A leucine stands out at this site on the phage virion morphogenesis protein from an unclassified Psychrobacter, lying where a nanobody's CDR1 and CDR2 loops come together. The structures and outcomes described here all come from computation, and no affinity has been measured.

The target sequence, which may be one domain of the protein, is: MSTAITWQGLADCRALFARLREQTDDLTPILDTIGHELTESTKERIADEKKTPEGTAWKPLTEKYARYKSRKSSGGLLVYTGMLLQSITYNVPTQRKVVVGATEEYAKYVQAERPFLGISNDDSNAIIKHIKRALRDAN

The starting nanobody is: QVQLVESGGGLVQPGGRLRLSCAASGFKNRILMVQWYRQSPGTERELVAAILIGNGITDYGDSVKGRFTISRDNAKTTVYLEMNSLKPEDTATYYCSAMDSAGQYWGRGTQVTVSS

The predicted pose of the binder on its target:
Amino acid sequence: MSTAITWQGLADCRALFARLREQTDDLTPILDTIGHELTESTKERIADEKKTPEGTAWKPLTEKYARYKSRKSSGGLLVYTGMLLQSITYNVPTQRKVVVGATEEYAKYVQAERPFLGISNDDSNAIIKHIKRALRDAN
Amino acid sequence: QVQLVESGGGLVQPGGRLRLSCAASGFKNRILMVQWYRQSPGTERELVAAILIGNGITDYGDSVKGRFTISRDNAKTTVYLEMNSLKPEDTATYYCSAMDSAGQYWGRGTQVTVSS
């Protein structure tokens, strides 16, 4: 991955996640759900081109900058955006972590100017809902 | 089930025009971007035009810029490609592609043939 973030039970949900870890041997289903949630929110953030995960407005991405950073002259801004969207993925490397990132090499330059990777308040709320649901299902 | 159905292809003389449609249905997630691609036998698939559905921003391949226009309907379920001043070099199978947060989906394509 060119650039990535890791979720591993942030402070807002640490206690809930710890309780879930006590009640089940396999956390892969909940970690997979979290990975999907973060991947979806990240792709929406890129396509809307409005705000960072913290809510700060993005600067417009110029065509010249996009061409320079994509390493190809054949693409416009939306070819570059489409390639970035396709490269957003997640994996679950351990029973405690979800890694969400981009596979395109230029993504680190985009992240520096237009942060798209991160965990928003809405993301945290969705994750808490998923963990609470998993706790109910585990008894 | 997600479906993309292209229509409006056909045979046209050089200098003519066609309007392609891409009708989207069955998407559970908001469509983020729609693209038109084309491919001639023995070549790689080429991006023709793209539109961000939420804000209407468009982009075009250099070979079609000024001749082709991508647009969307108000319901944002159909995307159009208006093709003007068609050339024999525009002959290809044209594919609609849509991306949502879950992935990328493709239509089966519509043939456009520009010939005397």
């Amino acid at each position: 991955m060119s650039t990535a973030i890791t979720w591993q039970g942030l402070a807002d949900c640490r206690a809930l996640f710890a309780r879930l870890r006590e009640q089940t041997d396999d956390l892969t289903p909940i970690l997979d759900t979290i990975g999907h949630e973060l991947t979806e929110s990240t792709k929406e953030r890129i396509a809307d081109e409005k705000k960072t995960p913290e809510g700060t407005a993005w600067k417009p991405l110029t065509e010249k900058y996009a061409r320079y950073k994509s390493r190809k002259s054949s693409g416009g801004l939306l070819v570059y955006t489409g390639m970035l969207l396709q490269s957003i993925t997640y994996n679950v490397p351990t029973q405690r972590k979800v890694v969400v990132g981009a596979t395109e090499e230029y993504a680190k330059y985009v992240q520096a100017e237009r942060p798209f990777l991160g965990i928003s308040n809405d993301d945290s709320n969705a994750i808490i809902k998923h963990i609470k649901r998993a706790l109910r299902d585990a008894n | 089930q997600v479906q993309l159905v292209e229509s409006g292809g056909g045979l046209v003389q050089p200098g003519g025009r066609l309007r392609l449609s891409c009708a989207a249905s069955g998407f559970k997630n908001r469509i983020l971007m729609v693209q038109w691609y084309r491919q001639s036998p023995g070549t790689e698939r080429e991006l023709v035009a793209a539109i961000l559905i939420g804000n209407g921003i468009t982009d075009y391949g250099d070979s079609v810029k000024g001749r082709f226009t991508i647009s969307r309907d108000n319901a944002k379920t159909t995307v159009y490609l208006e093709m003007n001043s068609l050339k024999p070099e525009d002959t290809a199978t044209y594919y609609c592609s849509a991306m949502d947060s879950a992935g990328q989906y493709w239509g089966r394509g519509t043939q456009v043939t520009v010939s005397s």

Numbering runs sequentially along each chain rather than following an antibody scheme, and every substitution is in the binder. The leucine is the target's Leu78, contacted by the binder's Met33, Ala50, Leu52 and Asp59. Next to it, the target's Gly82, Leu85 and Gln86 receive Met99 from CDR3. A charged helical stretch, from the target's Glu40 to Asp48, faces the binder's Arg30, Leu32 and Ser101.

Round 1 combines N29P, L32F, M99I and Q104S, and the variant's predicted affinity rises above that of the starting design. In CDR1, Pro29 has no lasting contact, while Phe32 lies where leucine did, against the target's Lys43, Glu44 and Ala47. In CDR3, Ile99 inherits methionine's contacts, Ser104 rests on the target's Gln86 without glutamine's hydrogen bond, and Asp100 gains a backbone hydrogen bond to the target's Lys43. Broader or stiffer side chains may fit better, though none can be credited alone. All four substitutions go forward as the running best.

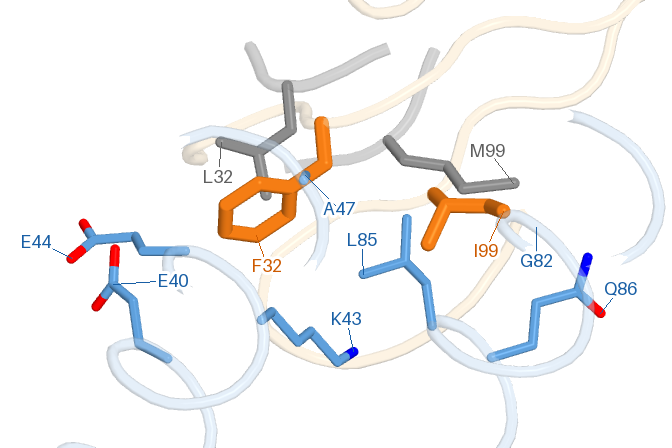
L32F and M99I near the target's Lys43, Glu44, Ala47, Gly82, Leu85 and Gln86, with old side chains gray, new ones orange and target residues blue. These views use one predicted model apiece and draw its polar contacts as dashes; only those that persist from model to model count as bonds in the text.

Round 2 tries I99L, and the expected affinity trails that of the running best. Leucine still meets the target's Leu85 and Gln86 but leaves Gly82. Since the two side chains are isomers, shape is the likely issue: isoleucine branches nearer the backbone and may sit more snugly on this helix. Ile99 stays.

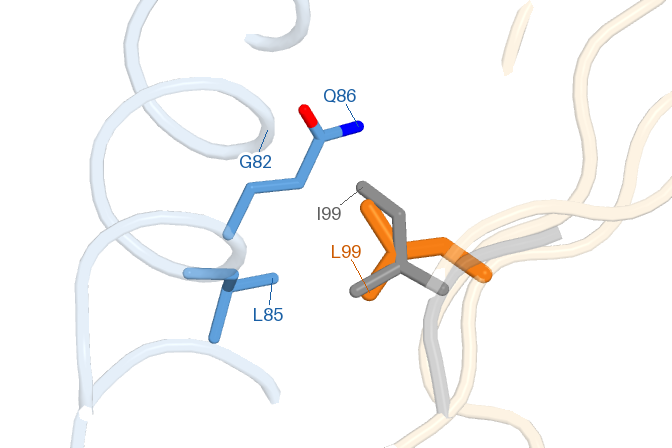
I99L beside the target's Gly82, Leu85 and Gln86.

Following F32L and S104F in round 3, the binder is predicted to bind more weakly. Leu32 keeps the target's Lys43 but loses Glu44 and Ala47. Phe104 lies against the target's Gln86 as serine did, and Pro29 picks up the target's Glu40. Reduced coverage of the helix is a plausible cause, although the added bulk at 104 could contribute. Neither substitution is kept.

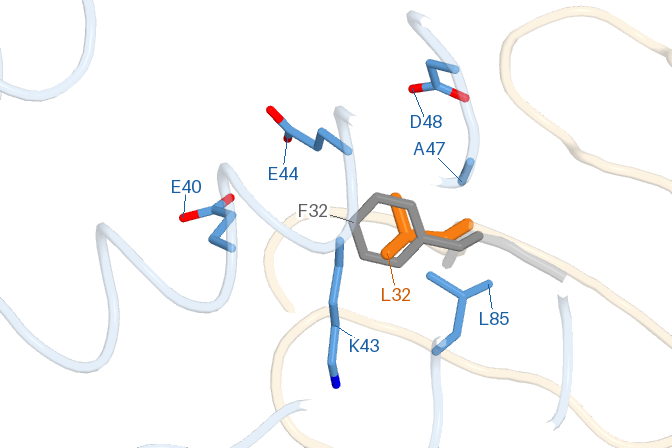
F32L against the target's Glu40, Lys43, Glu44, Ala47 and Asp48.

Round 4 brings R30Y, F32D, M33H and A50L, and predicted binding is severely impaired. The variant has no reliable placement on the target, so only the old contacts can guide us. Arg30 formed salt bridges with the target's Glu44 and Asp48, which tyrosine cannot do, and Asp32 would put a negative charge beside that same Glu44. The binder's Met33 and Ala50 both touched the target's Leu78, where histidine may be too polar and leucine too large. The whole set is dropped.

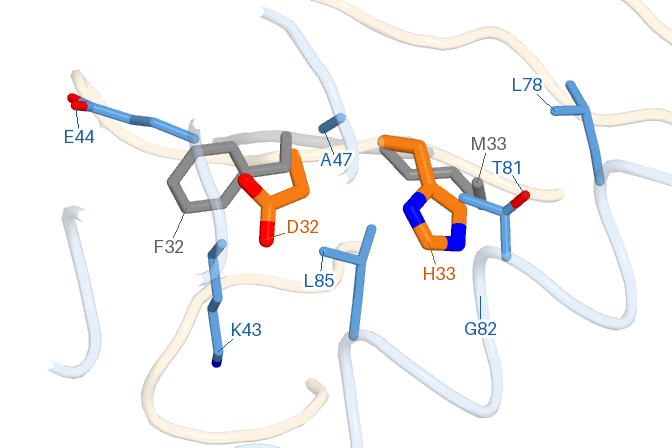
M33H and F32D laid onto the earlier design's pose, near the target's Lys43, Glu44, Ala47, Leu78, Thr81, Gly82 and Leu85.

Round 5 makes S101V in CDR3, and the variant's computed affinity climbs above the running best. Serine donated a hydrogen bond to the target's Glu40. Valine gives that up but stays against Glu40, reaches His36 and Thr39, and preserves the backbone hydrogen bond to Lys43. A small branched side chain apparently fills this part of the helix better than serine does. Val101 joins the running best.

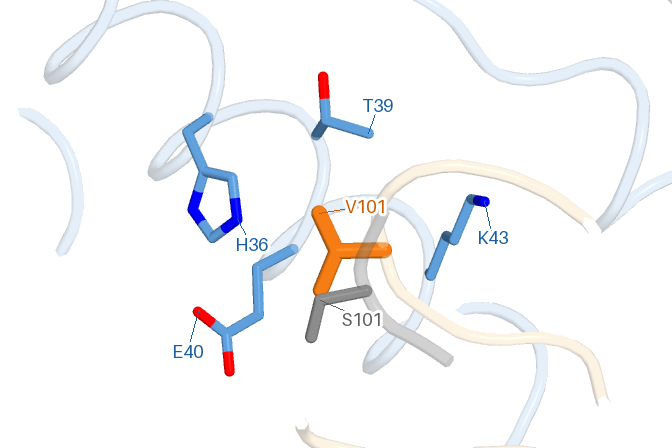
S101V among the target's His36, Thr39, Glu40 and Lys43.

Round 6 pairs D59N with I99L, and the predicted affinity falls far short of the running best. In CDR2, Asp59 accepted hydrogen bonds from the backbone of the target's Leu77 and Leu78, whereas asparagine merely rests against Leu78. The binder's Met33 also loses the target's Leu85. Leu99 keeps the target's Gly82 this time, so that contact alone is unlikely to explain leucine's poor showing. The drop is larger than with I99L alone, suggesting a cost from D59N too, although the background has changed. Both are discarded.

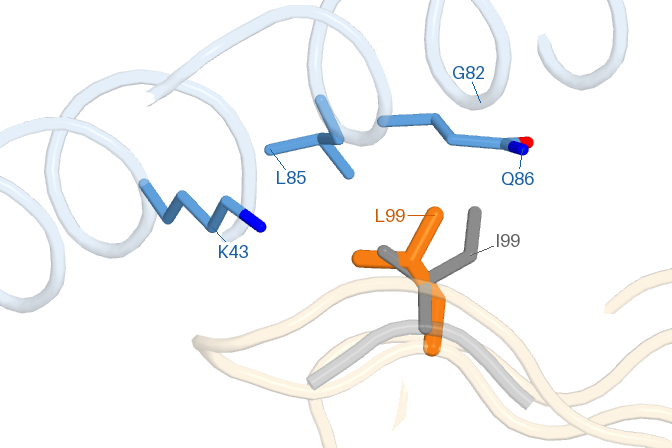
I99L with the target's Lys43, Gly82, Leu85 and Gln86.

With V101Y in round 7, the binder is expected to bind much more weakly. Valine sat among the target's His36, Thr39 and Glu40, and with tyrosine no convincing complex emerges. The ring is probably too large for a position whose own backbone lies within hydrogen-bonding distance of the target's Lys43. Valine is retained.

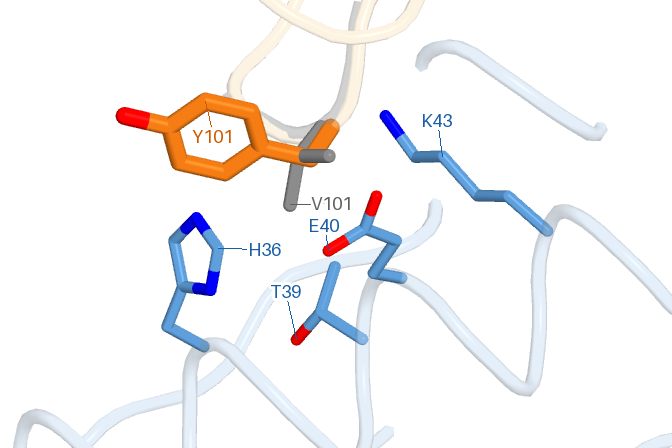
V101Y with the target's His36, Thr39, Glu40 and Lys43.

Round 8 introduces R30K, F32L, V101F and A102G, and modelled binding is badly impaired. Lys30 keeps the salt bridge to the target's Glu44 but not to Asp48, and Leu32 slips off Glu44. Phe101 leaves the target's His36 and Thr39 to lie on Glu40 and Lys43, while Gly102, like alanine, only grazes Lys43. The binder's Asp100 loses its backbone hydrogen bond, and a new one from Asn55 to the backbone of the target's Asp48 evidently does not compensate. The losses are too widespread to assign, and nothing is carried forward.

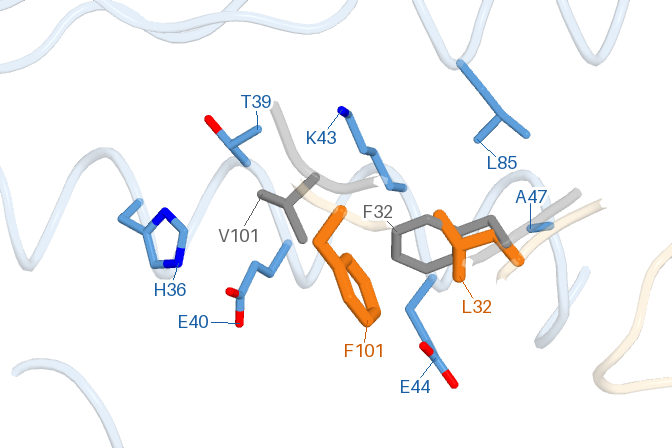
F32L and V101F along the target's His36, Thr39, Glu40, Lys43, Glu44 and Ala47.

Round 9 tests L52I and V101I, and the variant's affinity probably sinks below the running best. In CDR2, Ile52 touches the target's Ala47 and Leu78 just as leucine did. Ile101 keeps the target's His36 and Glu40 and the backbone bond to Lys43, but loses Thr39. Even one extra carbon may be awkward at 101, though altered branching at 52 could also be responsible. The running best stands.

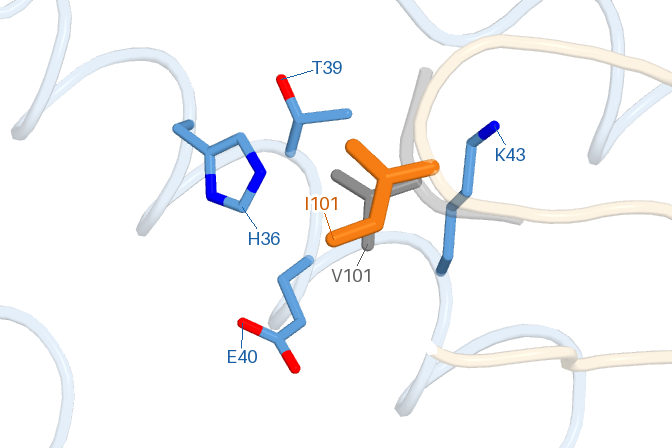
V101I beside the target's His36, Thr39, Glu40 and Lys43.

In round 10, the predicted affinity conferred by N55S and V101T roughly equals that of the running best. In CDR2, Asn55 had a hydrogen bond to the backbone of the target's Ala47, while serine only brushes Asp48. Threonine, close to valine in shape, keeps its contacts and adds a hydrogen bond to the target's Glu40. Either both changes are nearly neutral or they offset each other, which suggests that shape matters more than polarity at 101. The pair is not adopted.

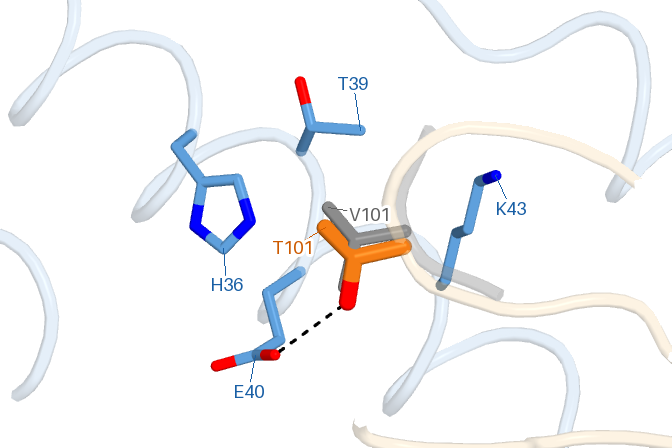
V101T among the target's His36, Thr39, Glu40 and Lys43.

After R30N in round 11, the binder is predicted to bind far more weakly. Arginine lay along the target's Glu44 and formed salt bridges with it and Asp48, and with short, neutral asparagine the binder finds no dependable position. Because the substitution comes alone, it is good evidence that this acidic pair favors a long, positively charged partner. Arg30 remains.

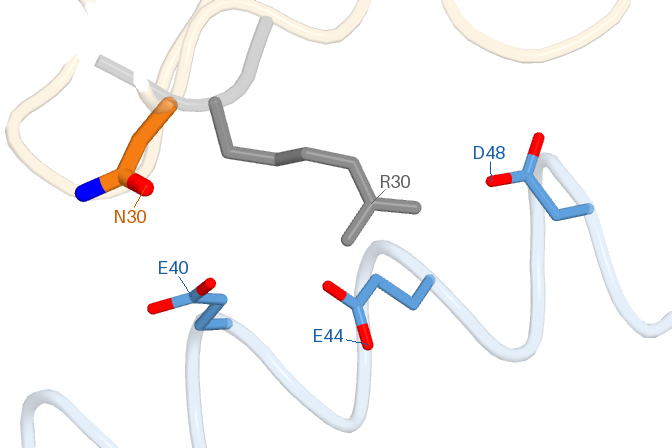
R30N with the target's Glu40, Glu44 and Asp48.

Round 12 combines P29Y, R30K, F32L and V101Y, and expected binding is greatly impaired. There is no trustworthy complex to inspect. Pro29 had no regular partner, but the other substitutions all replace residues that held the target helix from His36 to Asp48. V101Y produced such a result by itself, so we learn little about its companions. All are set aside.

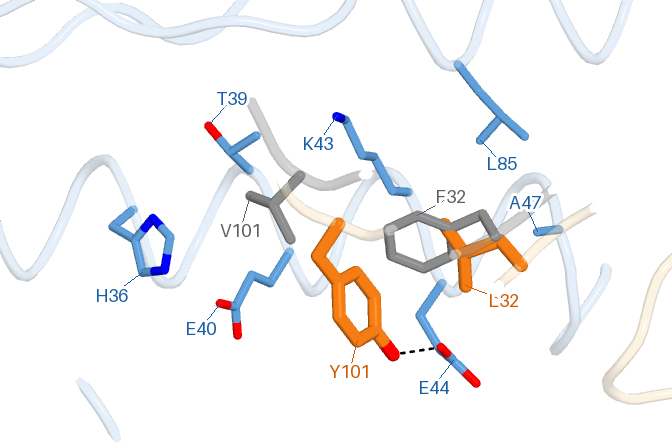
F32L and V101Y with the target's His36, Thr39, Glu40, Lys43, Glu44 and Ala47.

Round 13 makes T58L and S104G, and the variant's predicted affinity moves above the running best. In CDR2, Leu58 hardly reaches the target's Leu78, as was true of threonine. Ser104 rested on the target's Gln86 and by now formed a hydrogen bond with it, whereas glycine scarcely touches it. The binder's Asp59 also loses its hydrogen bond to the backbone of the target's Leu77. These contacts do not explain the gain, though glycine might let CDR3 settle more comfortably. Both substitutions enter the running best.

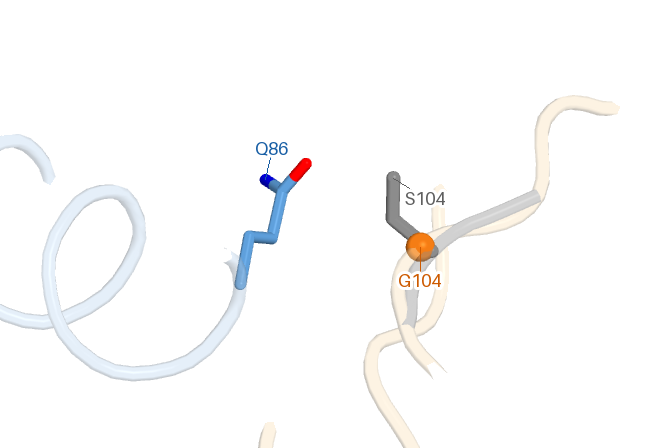
S104G next to the target's Gln86.

Round 14 tries F32Y, N55Y, L58I and G104S, and the computed affinity trails the running best by a wide margin. Phe32 had come to touch the target's Glu40 as well. Tyrosine keeps Lys43, Glu44 and Ala47, but Glu40 passes to the binder's Pro29. Tyr55 exchanges the hydrogen bond to the target's Ala47 backbone for bonds to the backbone of Asp48 and Glu49, and leans on Asp48 and Lys50. Ile58 remains peripheral, Ser104 returns to the target's Gln86, and the binder's Met33 loses the target's Leu85. The tyrosines may shift the binder's seating, but no single cause is isolated, and none of the changes survives.

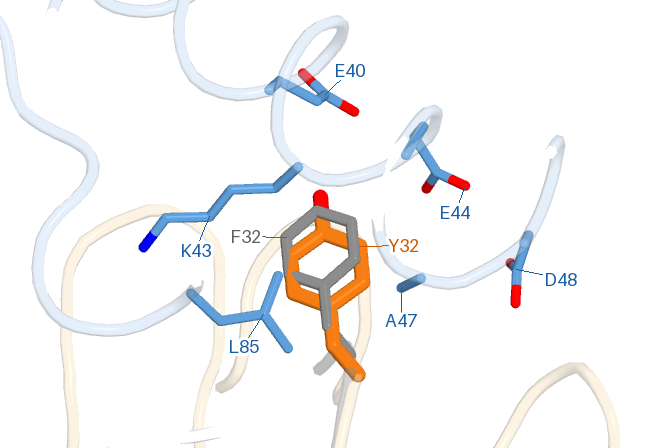
F32Y against the target's Glu40, Lys43, Glu44, Ala47 and Asp48.

Following G103I in round 15, the binder is expected to bind much more weakly. Glycine only skimmed the target's Lys43, and isoleucine makes no persistent contact, so contacts offer little explanation. CDR3 may need a backbone conformation here that glycine adopts easily and a branched residue resists. Gly103 is kept.

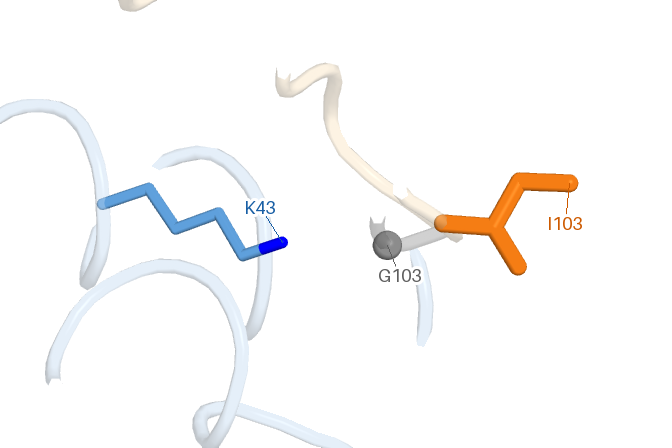
G103I near the target's Lys43.

Round 16 brings M33H, L52I, I57W and D59H, and predicted binding is heavily impaired. No credible arrangement of the complex is found. All four original residues lay on or near the target's Leu78, Ile57 only marginally, and Met33 also covered Thr81, Gly82 and Leu85. Histidine at 59 would remove a negative charge close to the target's Glu63, but any benefit is hidden. Rigid rings probably suit the surroundings of Leu78 poorly, and the set is dropped.

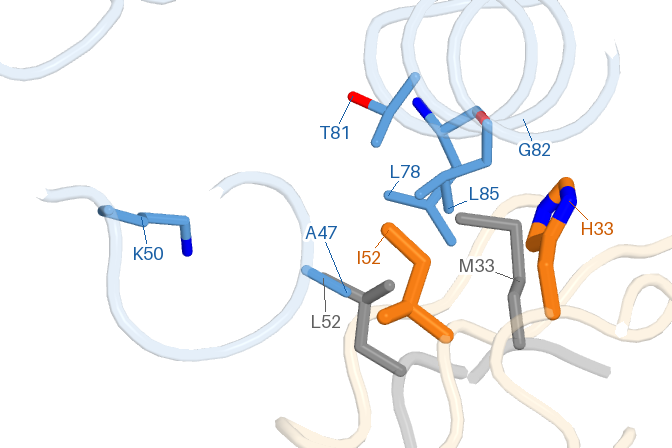
M33H and L52I with the target's Ala47, Leu78, Thr81, Gly82 and Leu85.

Round 17 combines M33L, G54S, I99Y and G104F, and the variant's affinity probably slips below the running best. Leu33 keeps the target's Leu78 and Thr81 but no longer reaches Gly82 or Leu85. Ser54 in CDR2 gains a hydrogen bond to the backbone of the target's Ala47 as Asn55 loses its own. Tyr99 retains isoleucine's partners, and Phe104 lies on the target's Gln86. Elsewhere, the binder's Phe32, Gln35 and Asp59 gain contacts with the target's Leu85, Leu78 and Gly76 respectively, while the binder's Leu52 leaves Leu78 and Asp100 loses its bond to the target's Lys43. The interface seems rearranged to no advantage, and the running best is unchanged.

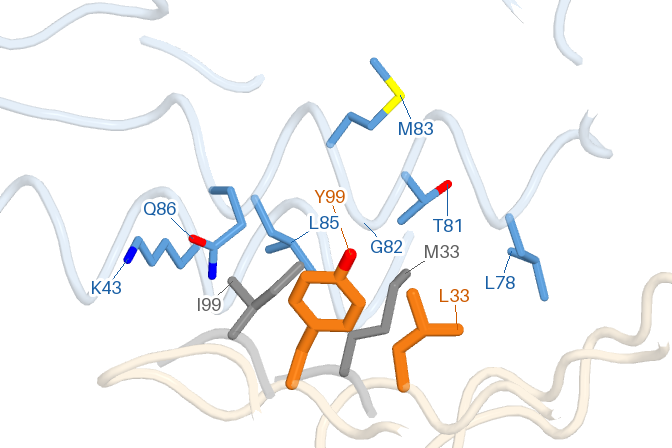
I99Y and M33L near the target's Leu78, Thr81, Gly82, Leu85 and Gln86.

The best design overall is therefore the one from round 13, differing from the start by N29P, L32F, T58L, M99I, S101V and Q104G. It is predicted to bind far better than the starting nanobody, although confidence in its modelled interface is only moderate.

Its sequence is: QVQLVESGGGLVQPGGRLRLSCAASGFKPRIFMVQWYRQSPGTERELVAAILIGNGILDYGDSVKGRFTISRDNAKTTVYLEMNSLKPEDTATYYCSAIDVAGGYWGRGTQVTVSS

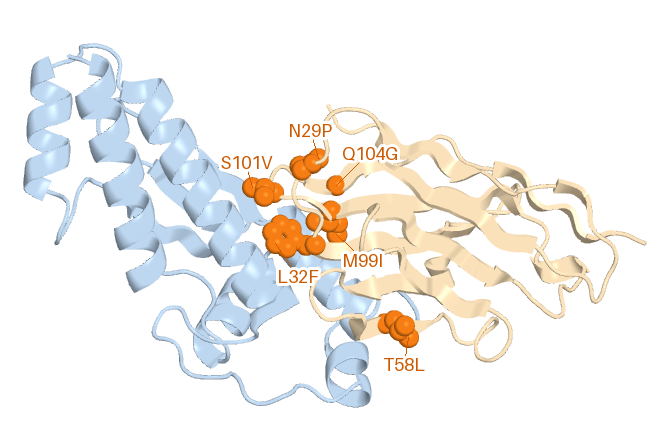
The whole final complex, with the target pale blue, the binder pale orange and side chains that differ from the start as orange spheres.

The predictions favor a binder that grips both the target's charged helix and the patch around Leu78. Along the helix, they favor arginine at binder position 30 for the target's Glu44 and Asp48, and a small branched residue at 101 for His36, Thr39 and Glu40, with valine best supported and threonine a plausible alternative. The backbone of binder residues 100 and 101 should stay within reach of the target's Lys43. On the other patch, isoleucine at 99 is preferred to leucine against the target's Gly82, Leu85 and Gln86, and just beyond it CDR3 favors glycine at 103.

The evidence is weaker for residues changed only in combination. It points to the binder's Phe32 across the target's Lys43, Glu44 and Ala47, to the binder's Met33, Ala50, Leu52 and Asp59 around the target's Leu78, and to Leu58 and Gly104 at the binder's edges. Like charges remain between the binder's Asp59 and the target's Glu63, and between the binder's Lys65 and the target's Arg67, with no evidence that removing them helps. The predictions argue most clearly against a short neutral residue at 30, an aromatic ring at 101 and a bulky branched side chain at 103.